# Designing a nanobody against CalR8

The target is CalR8, a bacterial protein, and the binder is a 124-residue nanobody.

Target sequence: MHIDAFQTLADPTRRRIVETLRRGERQVGDIVEEAGVHQSGVSRHLRILHESGFVSVRPDGQRRLYSLKPEPFQELDAWLSPYRKLWEERLDRFGAALEQRQKQKNKK

Starting nanobody: QVQLQQSGGGLVQAGGSLRLSCAASGRTDDIFAVGWFRQAPGKEREFVGGIHLLDSRTTYADSVRGRFTISRDDAKATVYLQMNSLKPEDTAVYYCATDLRDTGSYDPSGYDIWGQGTQVTVSS

A model of the two together, with the target as the first chain:
Amino acid sequence: MHIDAFQTLADPTRRRIVETLRRGERQVGDIVEEAGVHQSGVSRHLRILHESGFVSVRPDGQRRLYSLKPEPFQELDAWLSPYRKLWEERLDRFGAALEQRQKQKNKK
Amino acid sequence: QVQLQQSGGGLVQAGGSLRLSCAASGRTDDIFAVGWFRQAPGKEREFVGGIHLLDSRTTYADSVRGRFTISRDDAKATVYLQMNSLKPEDTAVYYCATDLRDTGSYDPSGYDIWGQGTQVTVSS
Repeated sequence: MHIDAFQTLADPTRRRIVETLRRGERQVGDIVEEAGVHQSGVSRHLRILHESGFVSVRPDGQRRLYSLKPEPFQELDAWLSPYRKLWEERLDRFGAALEQRQKQKNKK
Repeated sequence: QVQLQQSGGGLVQAGGSLRLSCAASGRTDDIFAVGWFRQAPGKEREFVGGIHLLDSRTTYADSVRGRFTISRDDAKATVYLQMNSLKPEDTAVYYCATDLRDTGSYDPSGYDIWGQGTQVTVSS
């Protein structure tokens, strides 16, 4: 659900965790260090991210590896898609203007 | 801080059952996993089993697999150790412990906060 994804990412600590996991699977110790987040509360944030579908956990022997799931990002991308025309039309007009100027220069 | 309160031990005849409880209070959101350990007289503490609270996955030592079961009640912030088919060699002080760092260890050093211990005695 689109609203659930926004609510999950509203927290800046959860955004930092997600950013870190974009680079690959991590143990908690790596997340704490690389995302610059406090050890206290990391379990709660990972639980929220897991329950909302952003994060999966994989046992690797005795450790747990955390990684991103693509589904909520696909939903966010779909939510953004109709808004892209706010700037895509401007880029199209700019590209057309550049092409028109080049054609005028070439005829002269 | 996290605090742990244990209950449920006692004396039981071989073949019997007991249920141990480990109730957590305080900063319980910091807990990644709960492990159960036991220590018989003259021996080191040994891992009995554990549960990871994110995915509820359980792990058991070979000596108790199939006889002991770990479960949880989130509303009470409590983890249980159900011990069935008890044997005299299961006699020990049982401890619950919490892993606040997500170490995934079966070693006592991987656990940060410990319960007070509960005596379990299995008579033959």

The site spans helical residues of CalR8 (Val28, Val42, Ser43, Arg44, Leu46, Arg47, His50), strand residues (Val57, Arg63, Arg64, Tyr66) and loop residues (Ser40, Gly41, Gln62). Numbering runs sequentially along each chain rather than by an antibody scheme. All structures and outcomes here are computer predictions, with no binding measured.

## Trial 1: D102A

Q: The binder's Asp102, in CDR3, packs against target Val28, Arg64 and Tyr66 and hydrogen-bonds to Tyr66. What does alanine do here?

A: The change is expected to reduce affinity sharply, and no reliable binding pose emerges. A methyl group can neither hydrogen-bond to Tyr66 nor complement the positive Arg64, which may explain the loss.

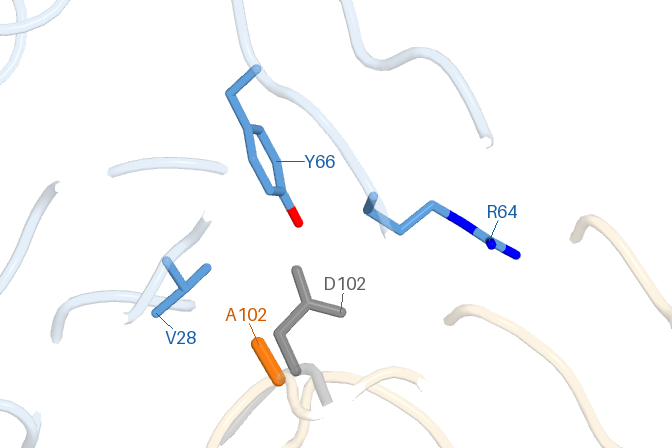
D102A overlaid on the earlier pose near target Val28, Arg64 and Tyr66, with the old side chain gray, the new one orange and target residues blue. Only one of the repeated predictions is pictured each time, with dashes for its possible hydrogen bonds; the text counts only contacts that most of the models share.

## Trial 2: D102S

Q: What if the same Asp102, hydrogen-bonded to target Tyr66, becomes serine?

A: A large reduction in affinity is expected, again with an uncertain pose. Serine can hydrogen-bond but is shorter and neutral, so polarity alone seems insufficient.

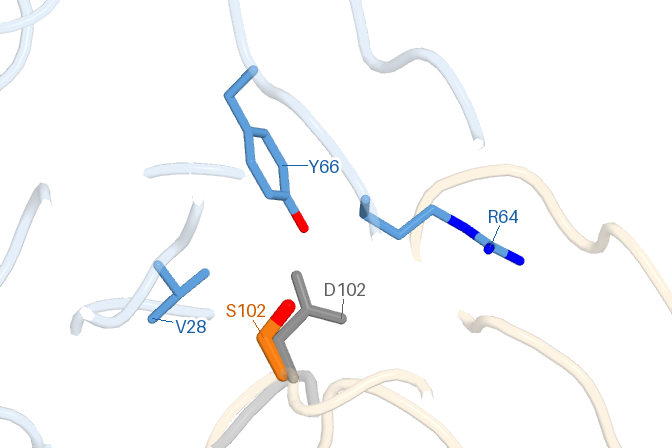
D102S overlaid on the earlier pose near target Val28, Arg64 and Tyr66.

## Trial 3: D29E/D102T

Q: In CDR1, the binder's Asp29 forms a salt bridge with target Arg47, packs against Arg44 and makes backbone hydrogen bonds to Ser43 and Arg44. How does glutamate fare here, with threonine replacing Asp102 beside target Tyr66?

A: The pair is expected to reduce affinity greatly, and the binder cannot be placed with confidence. Glutamate keeps the charge but extends it, while threonine removes a charge. Either could be responsible.

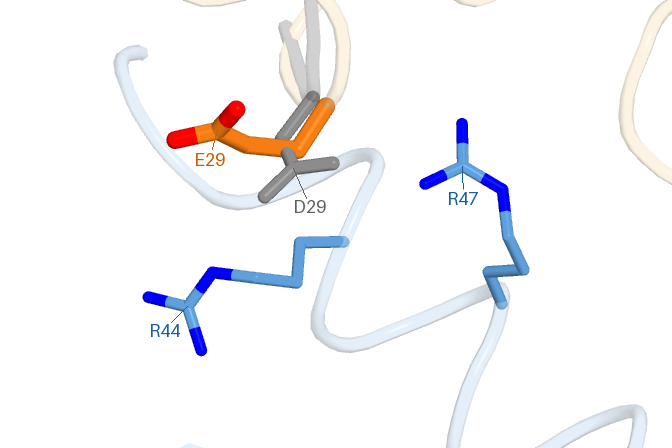
D29E overlaid on the earlier pose near target Arg44 and Arg47.

## Trial 4: Y106F/Y111F

Q: In the binder's CDR3, Tyr106 rests against target Gln62, while Tyr111 has no consistent contact. What follows from removing both hydroxyls?

A: Expected affinity is essentially unchanged, and the changes are not kept. Neither phenylalanine holds a contact. Binder Asp102 gains a salt bridge with target Arg64, and binder Thr103 a backbone hydrogen bond with Arg63, while contacts with target Ser40 and Val57 are lost. These shifts may cancel out.

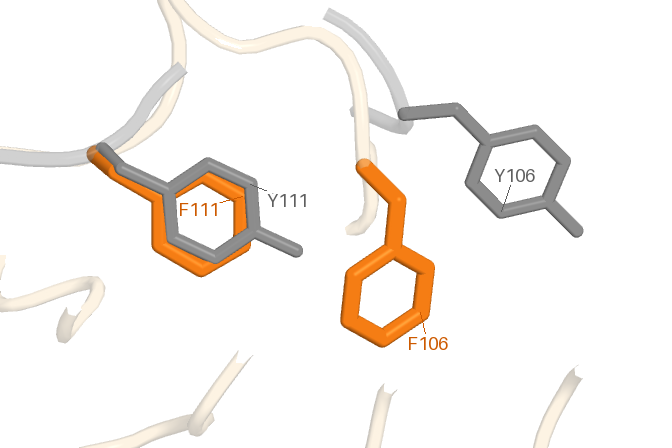
Y106F/Y111F, with the old binder overlaid on the new pose.

## Trial 5: D55V

Q: The binder's Asp55, in CDR2, packs against target Val57. What happens with valine in its place?

A: Affinity is expected to fall steeply, with no dependable pose. Packing alone does not explain this, since two valines could pair well. Aspartate may support the loop's shape or suit the positively charged site.

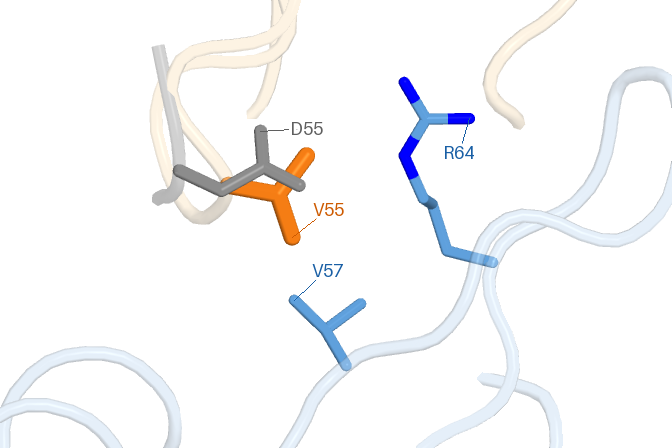
D55V overlaid on the earlier pose near target Val57 and Arg64.

## Trial 6: D29A/L54P

Q: Binder Asp29 pairs with target Arg47, and Leu54 in CDR2 lies against target Leu46, His50 and Val57. What do alanine and proline do, respectively?

A: Together they are expected to reduce affinity severely, leaving the pose unresolved. Alanine cannot form the salt bridge, and proline may distort CDR2, but their effects cannot be separated.

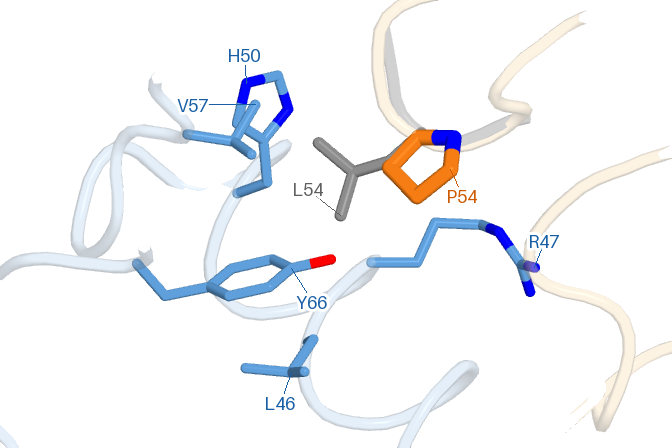
L54P overlaid on the earlier pose near target Leu46, Arg47, His50, Val57 and Tyr66.

## Trial 7: D29G

Q: Binder Asp29 meets target Ser43, Arg44 and Arg47 through backbone and side chain. What is the effect of glycine?

A: It is expected to reduce affinity greatly, and no convincing pose remains. Glycine could still make backbone hydrogen bonds, so the likely costs are the missing carboxylate and a floppier loop.

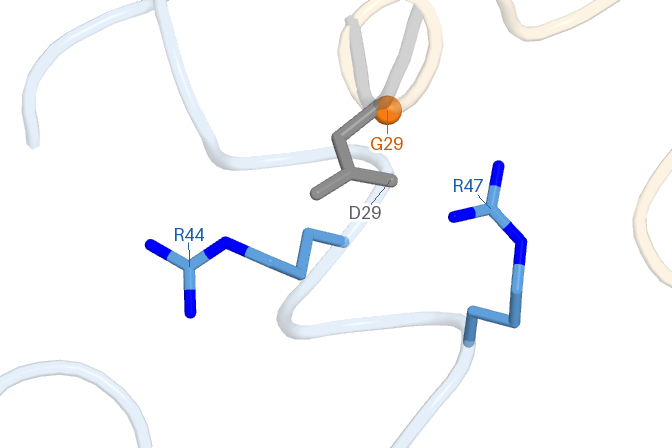
D29G overlaid on the earlier pose near target Arg44 and Arg47.

## Trial 8: F32G/L100F

Q: The binder's Phe32, in CDR1, packs against target Val28, Val42, Ser43 and Leu46. Its Leu100, in CDR3, makes a backbone hydrogen bond to target Gln39. How does shrinking the first and enlarging the second turn out?

A: A large drop in affinity is expected, without a trustworthy pose. Removing the ring probably uncovers a hydrophobic patch, though added bulk at 100 could also contribute.

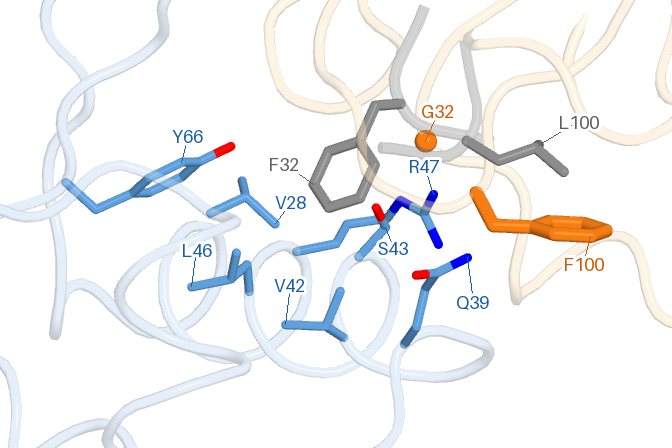
F32G/L100F near target Val28, Gln39, Val42, Ser43 and Leu46.

## Trial 9: D29Q

Q: What if binder Asp29, the salt-bridge partner of target Arg47, becomes glutamine?

A: This is expected to reduce affinity sharply, and the pose is again uncertain. Glutamine is polar but longer and neutral. With the glycine result, this suggests that the two target arginines favor a short acidic side chain.

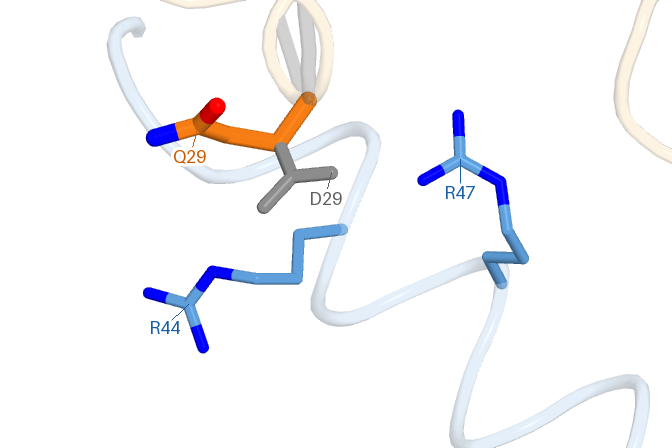
D29Q overlaid on the earlier pose near target Arg44 and Arg47.

## Trial 10: R57S

Q: The binder's Arg57, in CDR2, packs against target Pro59 and sits close to target Arg64. What does serine do?

A: The change is expected to enhance affinity, and the variant becomes the best design so far. Ser57 gives up the Pro59 contact and hydrogen-bonds to Arg64. Relief of repulsion between two positive charges is the likely benefit.

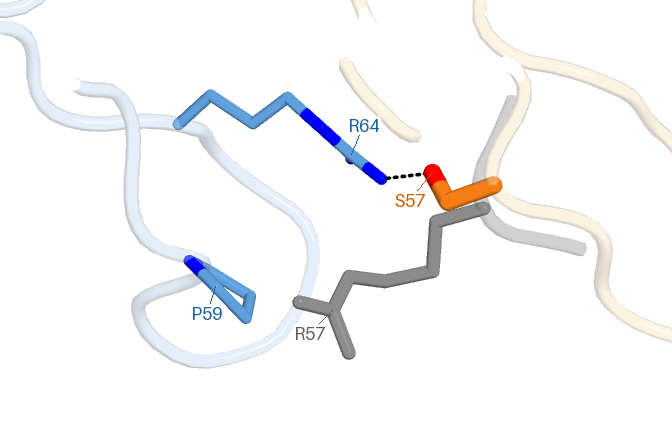
R57S near target Pro59 and Arg64.

## Trial 11: L54T

Q: In the best design so far, binder Leu54 touches target Leu46, Arg47, His50, Val57 and Tyr66. How does the smaller, polar threonine compare?

A: Enhanced affinity is expected, so L54T joins R57S. Thr54 packs against His50 and Tyr66, hydrogen-bonding to His50 through its backbone and also to Tyr66. Binder Asp55 now reaches His50, although Phe32 and Asp102 lose some packing and binder Asp74 approaches the like-charged target Glu51. A compact side chain may let CDR2 settle against this partly polar surface.

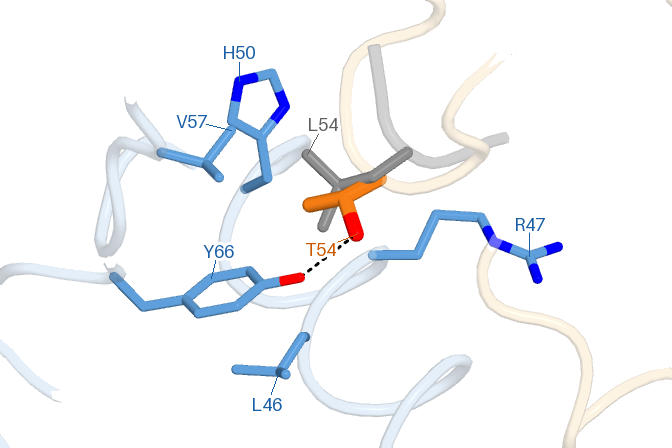
L54T near target Leu46, Arg47, His50, Val57 and Tyr66.

## Trial 12: D102W

Q: Binder Asp102 now packs against target Val28 and Arg64 and still hydrogen-bonds to Tyr66. What happens with tryptophan?

A: It is expected to reduce affinity greatly, with no credible pose, so aspartate stays. Crowding is possible, but smaller replacements also fare badly, pointing to the lost carboxylate as the shared cause.

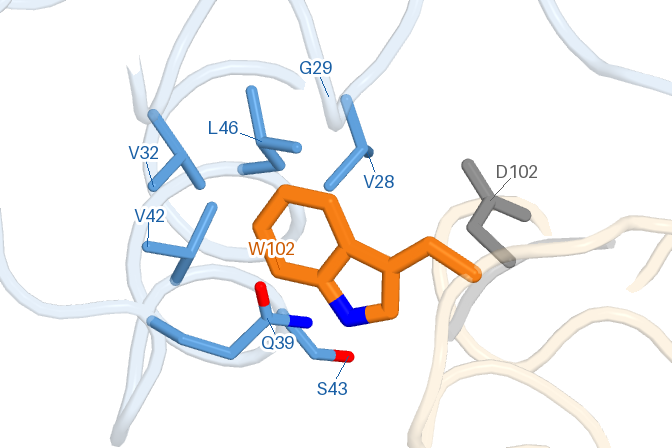
D102W overlaid on the earlier pose near target Val28, Gln39, Val42, Ser43 and Leu46.

## Trial 13: L53F/G104A

Q: The binder's Leu53, in CDR2, only grazes target Arg47, and its Gly104, in CDR3, just brushes target Gln62. What comes of enlarging both?

A: The pair is expected to enhance affinity, and both changes are carried forward. Phe53 packs against Arg47, while Ala104 lightly touches Gln62 and Arg64. Binder Thr54 gains packing with target Leu46, Asp102 regains it with Tyr66, and Asp74 is no longer near Glu51. Aromatic rings pair well with arginine, and alanine may stiffen CDR3, but neither change is tested alone.

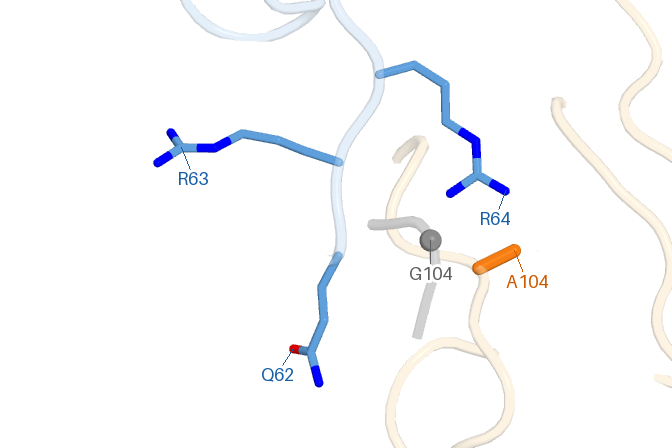
G104A near target Gln62, Arg63 and Arg64.

## Trial 14: T54Y

Q: Binder Thr54 now lies against target Leu46, His50, Val57 and Tyr66, with a backbone hydrogen bond to His50. What does tyrosine bring?

A: A large reduction in affinity is expected, and threonine stays. Tyr54 touches the same four residues and hydrogen-bonds to His50 and the backbone of target Val55. Binder Phe32 and His52 also gain contacts, but binder Asp74 loses a salt bridge with target Arg47. The contacts do not readily explain so large a drop, though the ring's bulk may shift the binder.

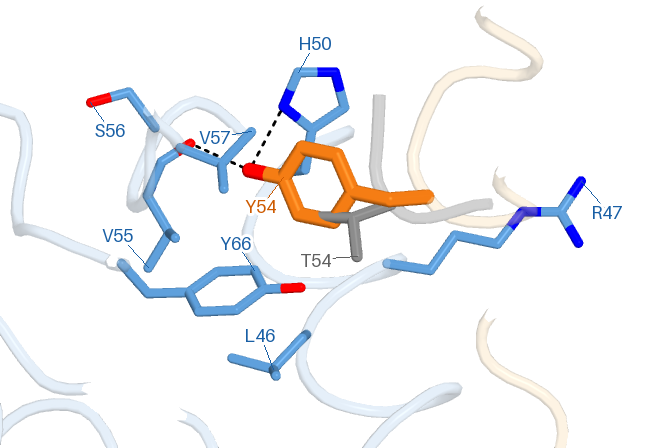
T54Y near target Leu46, His50, Val55, Val57 and Tyr66.

## Trial 15: S57D/Y111F

Q: Neither Ser57 nor Tyr111 of the binder holds a consistent target contact at this stage. How do aspartate and phenylalanine fare?

A: Affinity is expected to stay about level, and neither change is adopted. Neither new residue engages the target, although binder Phe32 gains packing with target Val42, and Ala104 with Gln62 and Arg63. This suggests that shedding arginine matters more at 57 than forming a particular bond.

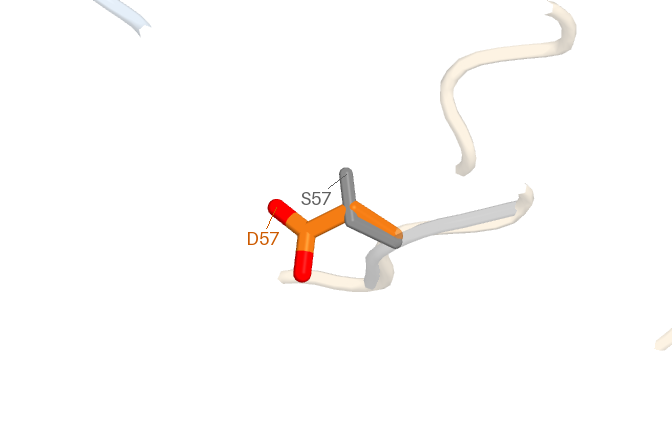
Close-up of S57D.

## Trial 16: S105G

Q: The binder's Ser105, in CDR3, makes only glancing contact with target Gln62. What does glycine do?

A: No appreciable change in affinity is expected, so serine remains. Gly105 has no lasting target contact, suggesting that this position contributes little.

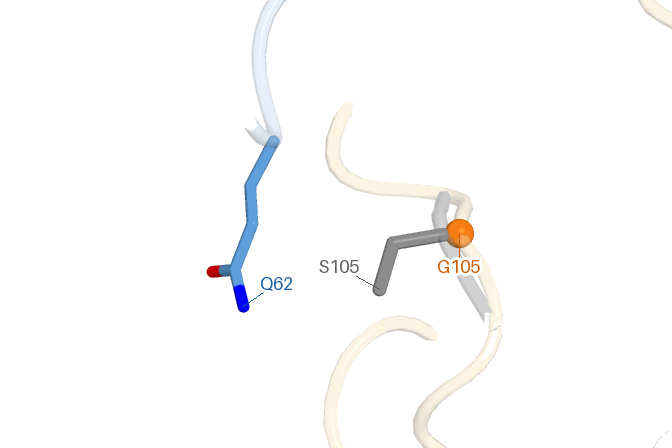
S105G near target Gln62.

## The final design

The best design overall carries L53F/L54T/R57S/G104A. It has a confidently modelled interface and is expected to bind far more strongly than the starting nanobody.

Final sequence: QVQLQQSGGGLVQAGGSLRLSCAASGRTDDIFAVGWFRQAPGKEREFVGGIHFTDSSTTYADSVRGRFTISRDDAKATVYLQMNSLKPEDTAVYYCATDLRDTASYDPSGYDIWGQGTQVTVSS

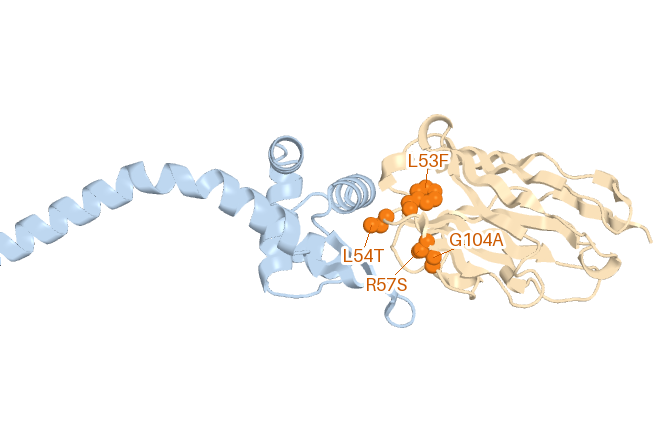
The final complex, with the target pale blue, the binder pale orange and side chains that differ from the start as orange spheres.

## What CalR8 wants from a binder

The predictions favor short acidic side chains on this arginine-rich surface: binder Asp29 against target Arg44 and Arg47, Asp102 against Arg64 and Tyr66, and Asp55 beside His50 and Val57. Framework Asp74 adds a salt bridge with Arg47.

They also favor compact, polar threonine at binder position 54, against target Leu46, His50, Val57 and Tyr66. Binder Phe32 covers target Val28 and Ser43, and Phe53 rests on Arg47, though the evidence for both rings, and for Ala104, comes from paired changes. Binder positions 105, 106 and 111 appear to tolerate conservative changes.

The predictions argue against replacing the aspartates at 29, 55 or 102, putting a bulky ring at 54, or placing a positive charge at 57, next to the target's Arg64.